Designing a minibinder against AcuA

How can a small protein grip a surface where oily and aromatic side chains lie among acids and bases? It has to cover the nonpolar patches while finding partners for the polar groups it takes out of water. Here that surface belongs to the acetoin utilization protein AcuA from Bacilli, and the binder has 63 residues. Nothing is measured at the bench: all structures and outcomes are computed predictions.

Target sequence: MKIVSDPEEVFRHLKYNHFHPDLNRFREAHHQQQTLTQVMETEQAFMALAIVDSQIIGYTIILSPEEEERWIKLDFLKVLGVIEVAPTFRNRSIAKKLLHSIFTQQELEHYIIISLEYCWHWDLKLTNGDPYLYRNMLRKVLESARFVEYKTNDPDIKASEVNFLMARIGKAITSEQVSQFIRLAKYNK

Starting binder: MSSSSSSIEDEILDSMRSRYFNMYIKDELRKRFGNTNYKRVFRFLVRQAKDFESALRLLRRLR

Each mutant is made from, and compared with, the best design so far. Mutations are always in the binder, which starts without a reliably modelled position on the target.

Is S15E+K50E predicted to bind worse than the starting design?

Result: Yes, it is worse. Both loop positions become acidic, but neither version docks convincingly, so contacts cannot explain the drop.

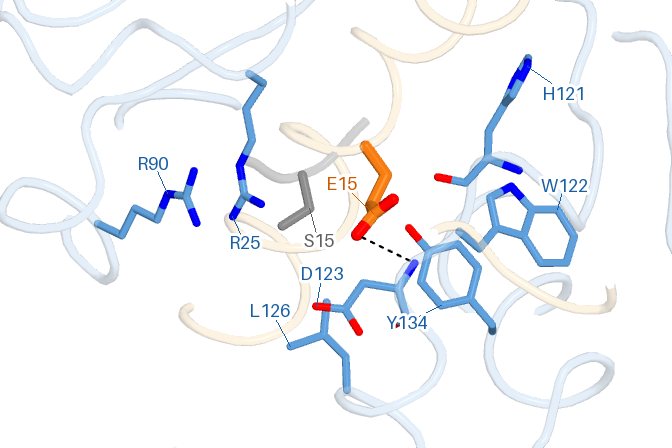
S15E near the target's R90, H121 and W122, with the old side chain gray, the new one orange and target residues blue. The close-ups each come from a single predicted structure, whose polar contacts are dashed; the description keeps to bonds found in a majority of the models.

Which label fits F52V: beneficial, detrimental or neutral?

Result: Detrimental, by prediction. An aromatic ring in helix 4 becomes a small branched side chain, and the binder's placement remains uncertain.

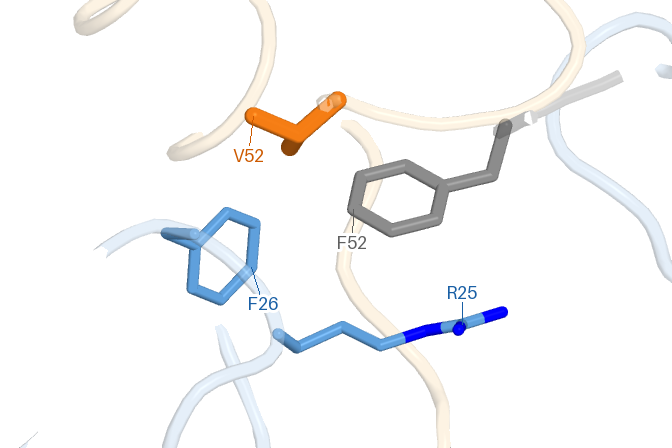
F52V near the target's R25 and F26, with the old binder laid onto the new pose.

Is the predicted effect of S7L+F42D on affinity positive, negative or null?

Result: Negative. Helix 1 gains a leucine and helix 3 trades a ring for an acid, with no dependable contacts to show which matters.

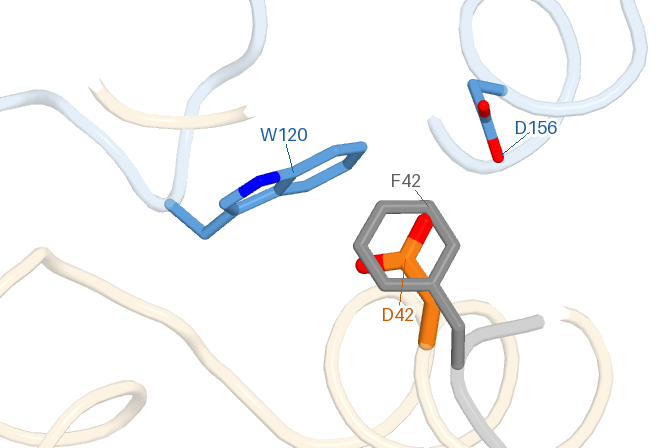
F42D with the target's W120 and D156.

Is L13F+K26D expected to bind worse than the best design so far?

Result: Yes, it is worse. It adds bulk to helix 1 and reverses a charge in helix 2, but the docking is too uncertain to interpret.

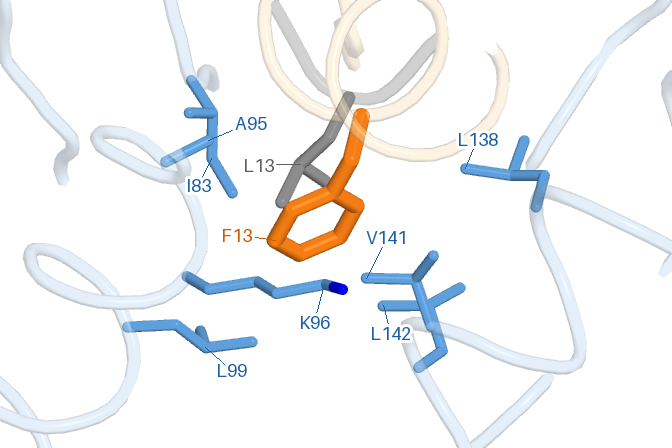
L13F among the target's I83, A95, L99 and V141.

Would you call S15A beneficial, detrimental or neutral?

Result: Detrimental in the model. The loop loses only a hydroxyl, and no reliable contact explains the cost. The starting design stays.

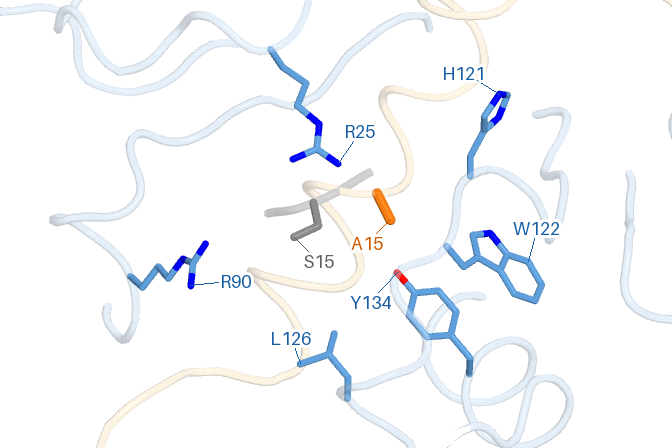
S15A near the target's R90, H121 and Y134.

Does A55L have a positive, negative or null effect on computed affinity?

Result: Positive, and it is kept. The binder now takes a definite position, with L55 in helix 4 resting against the target's W120. Leucine reaches farther than alanine and plausibly covers the indole ring better.

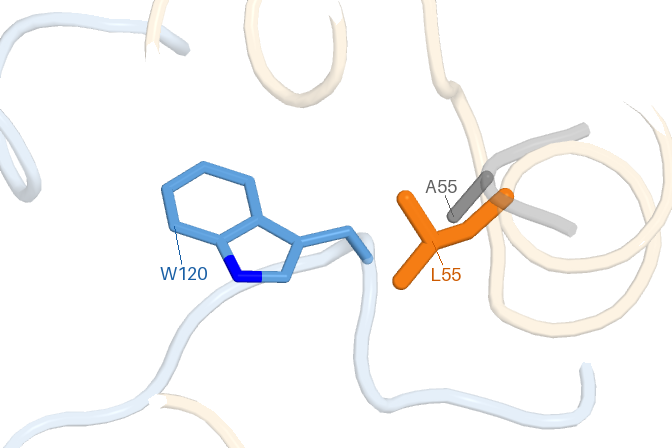
A55L beside the target's W120.

Is Y20I+N22M predicted to bind worse than the best design so far?

Result: Yes, far worse. In helix 2, Y20 had touched the target's F26, while N22 lay against the target's Y118 and hydrogen-bonded to its W120 and H121. The mutant no longer docks reliably. Methionine cannot reproduce the amide's hydrogen bonds, a likely cost, though either mutation could be responsible.

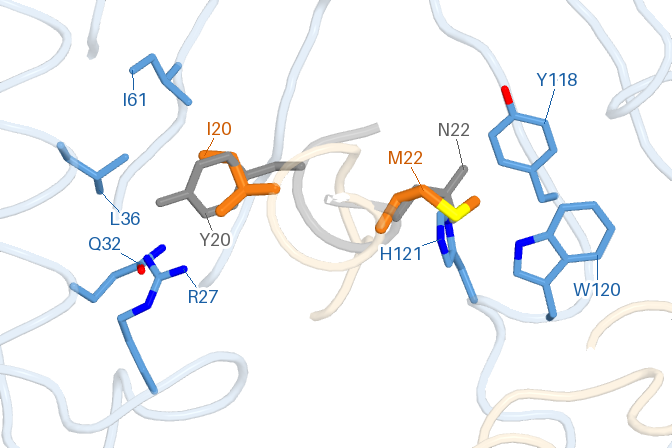
Y20I+N22M with the target's L36, Y118, W120 and H121.

Which label suits M23R+F52V: beneficial, detrimental or neutral?

Result: Beneficial by prediction, and both carry forward. M23 merely touched the target's E66, whereas R23 forms salt bridges with its E43 and E66. V52 retains a backbone hydrogen bond to the target's W122 and adds packing along H121, W122 and D123. Elsewhere, the binder's R47 gains a salt bridge to the target's D156. F52V alone hurt earlier, so arginine may supply the gain, or valine may help only once the binder is seated.

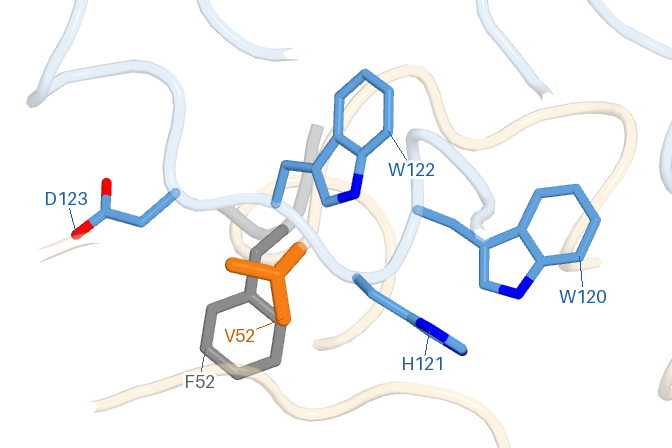
F52V alongside the target's H121, W122 and D123.

Is the modelled effect of R19P+V46T on affinity positive, negative or null?

Result: Positive, and both are kept. P19 gives up arginine's salt bridge to the target's E69 and backbone bond to G81, but nestles against the target's V79, G81 and L116. Proline often suits the start of a helix and may steady helix 2. T46 touches the target's W120 as valine did, and neither mutation can be credited alone.

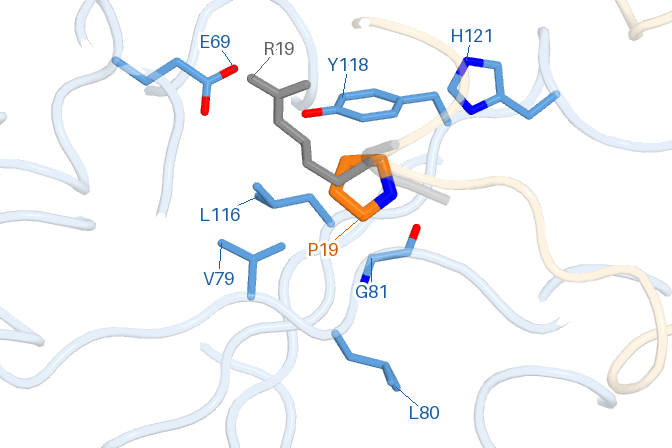
R19P with the target's E69, V79, G81 and L116.

Should we expect Y24M+Y38N to bind worse than the best design so far?

Result: Yes, it is predicted to be worse. M24 still meets the target's F26, while N38 loses tyrosine's faint contact with the target's E68. Farther away, the binder's E9 and D10 lose salt bridges to the target's K140 and K96, so the cost may be indirect.

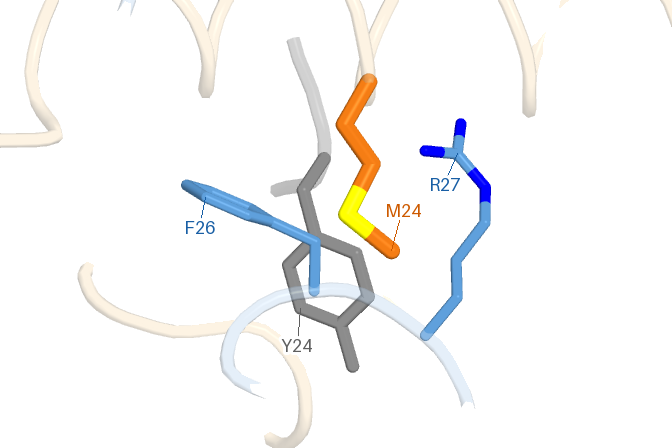
Y24M beside the target's F26 and R27.

Is Y20K+F21L beneficial, detrimental or neutral?

Result: Strongly detrimental in the model. Both rings had pressed on the target's F26, with Y20 also reaching its L63, G81 and V82, and F21 its H121. Now the binder has no dependable placement. A charge in this largely nonpolar patch and the loss of a neighbouring ring could each contribute.

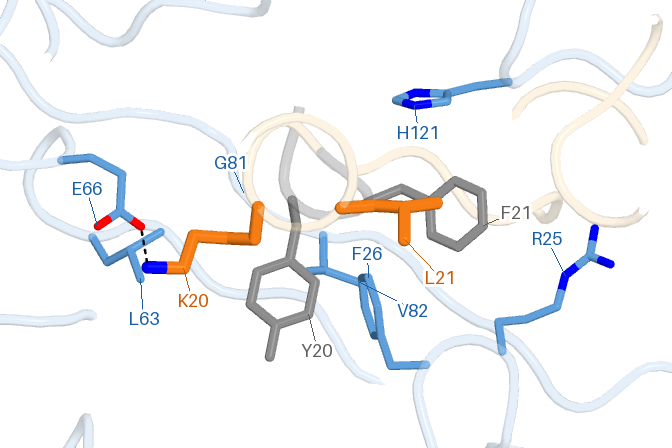
Y20K+F21L among the target's F26, L63, V82 and H121.

Is the effect of D10E+Y20M on predicted affinity positive, negative or null?

Result: Positive, and both carry forward. M20 loses tyrosine's hydrogen bond to the target's R27, but preserves its packing and backbone bond and also reaches the target's L36. A flexible nonpolar chain may fit this pocket better. E10, which could share the credit, keeps hydrogen bonds to the target's S93 but drops the salt bridge to its K96.

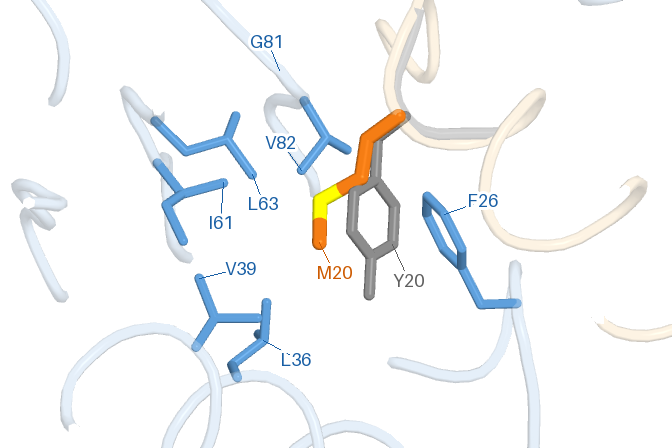
Y20M among the target's F26, L36, L63 and V82.

Is E11D+K26D modelled to bind worse than the best design so far?

Result: Yes, far worse. E11 had formed a salt bridge with the target's R90, and K26 with its E66, and the mutant loses any clear docking. Aspartate may be too short at position 11 and repelled by the target's acids at position 26.

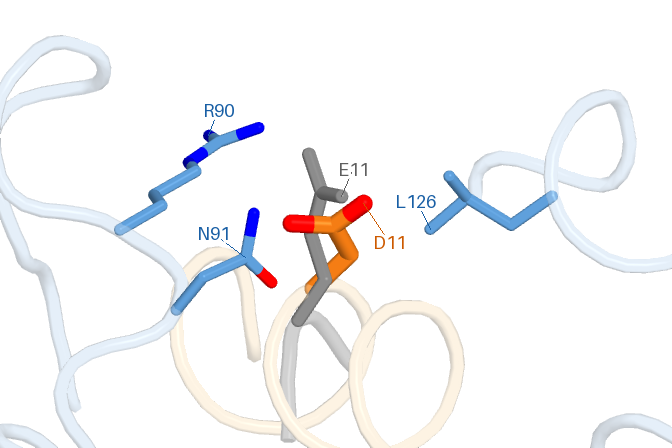
E11D near the target's R90, N91 and L126.

Which describes R23Y+K50Y: beneficial, detrimental or neutral?

Result: Neutral by prediction, so it is not adopted. Y23 trades the salt bridge with the target's E43 for packing and a hydrogen bond with its E69, perhaps an even exchange. Position 50 only grazes the target's C119 and L124 either way.

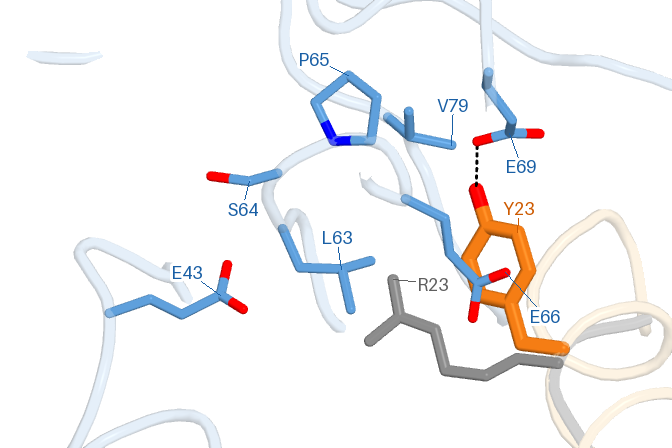
R23Y with the target's E43, E66 and E69.

Does S7E+S18G have a positive, negative or null effect on expected affinity?

Result: Positive, and both are kept. S18 had hydrogen-bonded to the target's E117 and H121, whereas G18 bonds backbone to backbone with its G81. Glycine's flexibility may let the loop settle against that strand. Position 7 just brushes the target's N91 before and after, though its new charge could still matter.

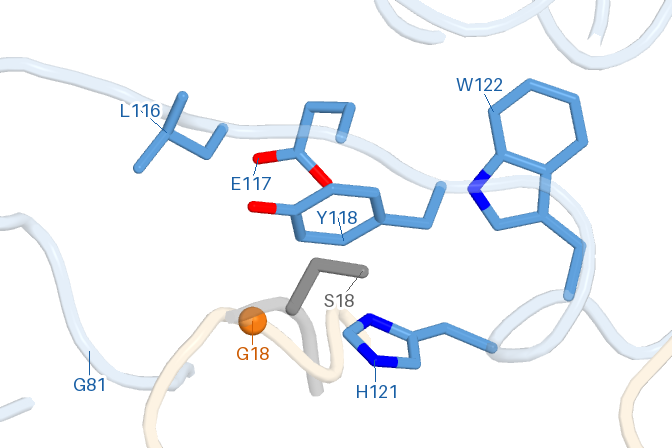
S18G near the target's G81, E117 and H121.

Is M20Y+N22L predicted to bind worse than the best design so far?

Result: Yes, far worse. Y20 keeps the pocket contacts and adds hydrogen bonds to the target's R27 and Q32. L22 touches the target's W120 and H121 but no longer hydrogen-bonds to them. Since tyrosine served at position 20 earlier, losing the amide is the likelier main cause.

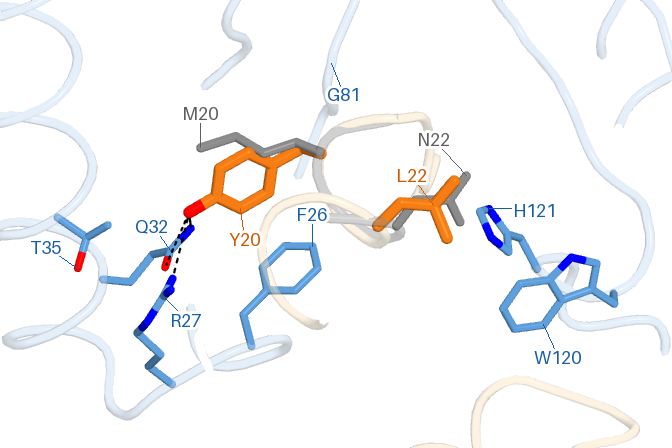
M20Y+N22L with the target's R27, Q32, W120 and H121.

Would you label I12A+K50R beneficial, detrimental or neutral?

Result: Detrimental in the model. I12 had lain against the target's Y134, M137 and L138, but alanine reaches only Y134. Position 50 stays at the fringe, so lost nonpolar packing is the more plausible explanation.

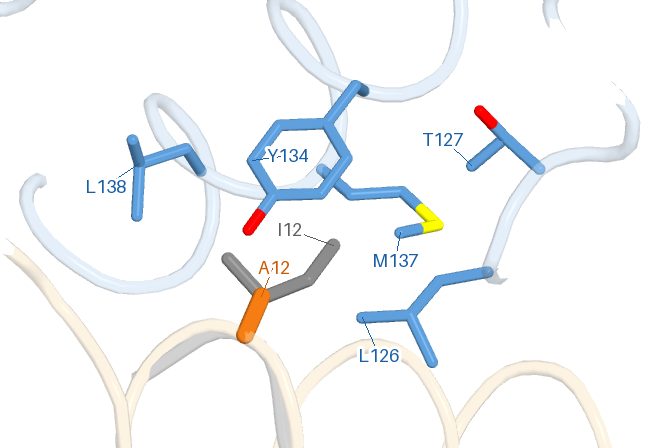
I12A facing the target's Y134, M137 and L138.

Is the computed effect of F21S on affinity positive, negative or null?

Result: Negative, by a wide margin. Serine still touches the target's F26 and H121, but presumably covers them far less fully than a phenyl ring. The binder's neighbouring M20 also loses contact with F26.

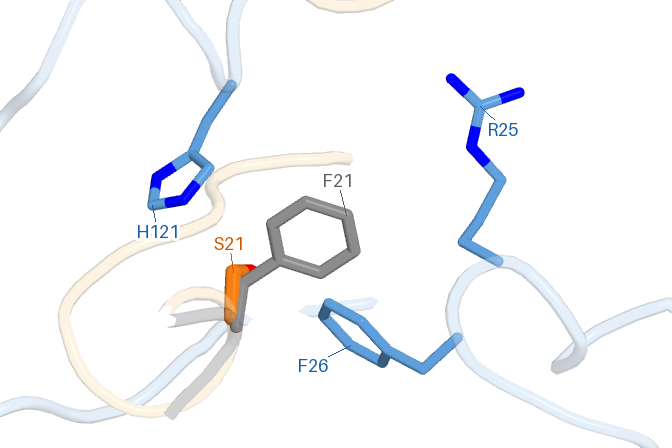
F21S beside the target's R25, F26 and H121.

The best design overall carries S7E+D10E+S18G+R19P+Y20M+M23R+V46T+F52V+A55L. It is predicted to bind far better than the start, with a confidently modelled interface.

Final binder: MSSSSSEIEEEILDSMRGPMFNRYIKDELRKRFGNTNYKRVFRFLTRQAKDVESLLRLLRRLR

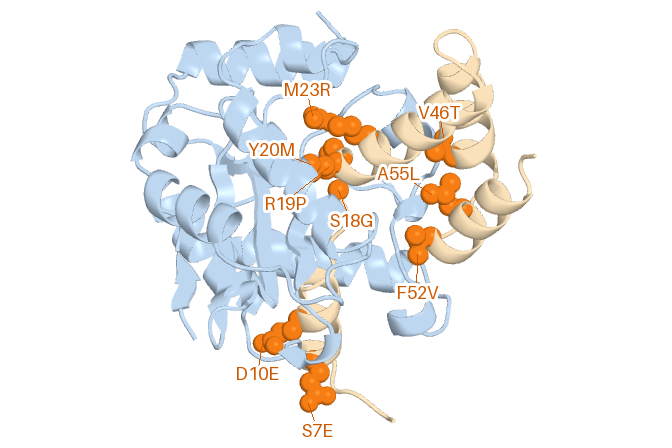
The final complex, with the target pale blue, the binder pale orange and side chains that differ from the start as orange spheres.

What does this target want from a binder? At the centre, the predictions favor methionine at position 20 and phenylalanine at 21 around the target's F26, and asparagine at 22 bonding to its W120 and H121. Of these, only F21 is tested alone. Just before them, glycine at 18 and proline at 19 fit against the target's strand around G81.

On the flanks, the predictions favor aliphatic side chains: leucine at 55 on the target's W120, valine at 52 by its W122, and isoleucine at 12 against its M137 and L138. Charges complement their surroundings, with the binder's E11 facing the target's R90 and the binder's R23 and K26 facing its E43, E66 and E68, although tyrosine appears tolerated at 23. The predictions argue against shrinking F21 and, less directly because the mutations come in pairs, against a nonpolar residue at 22, lysine at 20, an acid at 26 or shorter side chains at 11 and 12.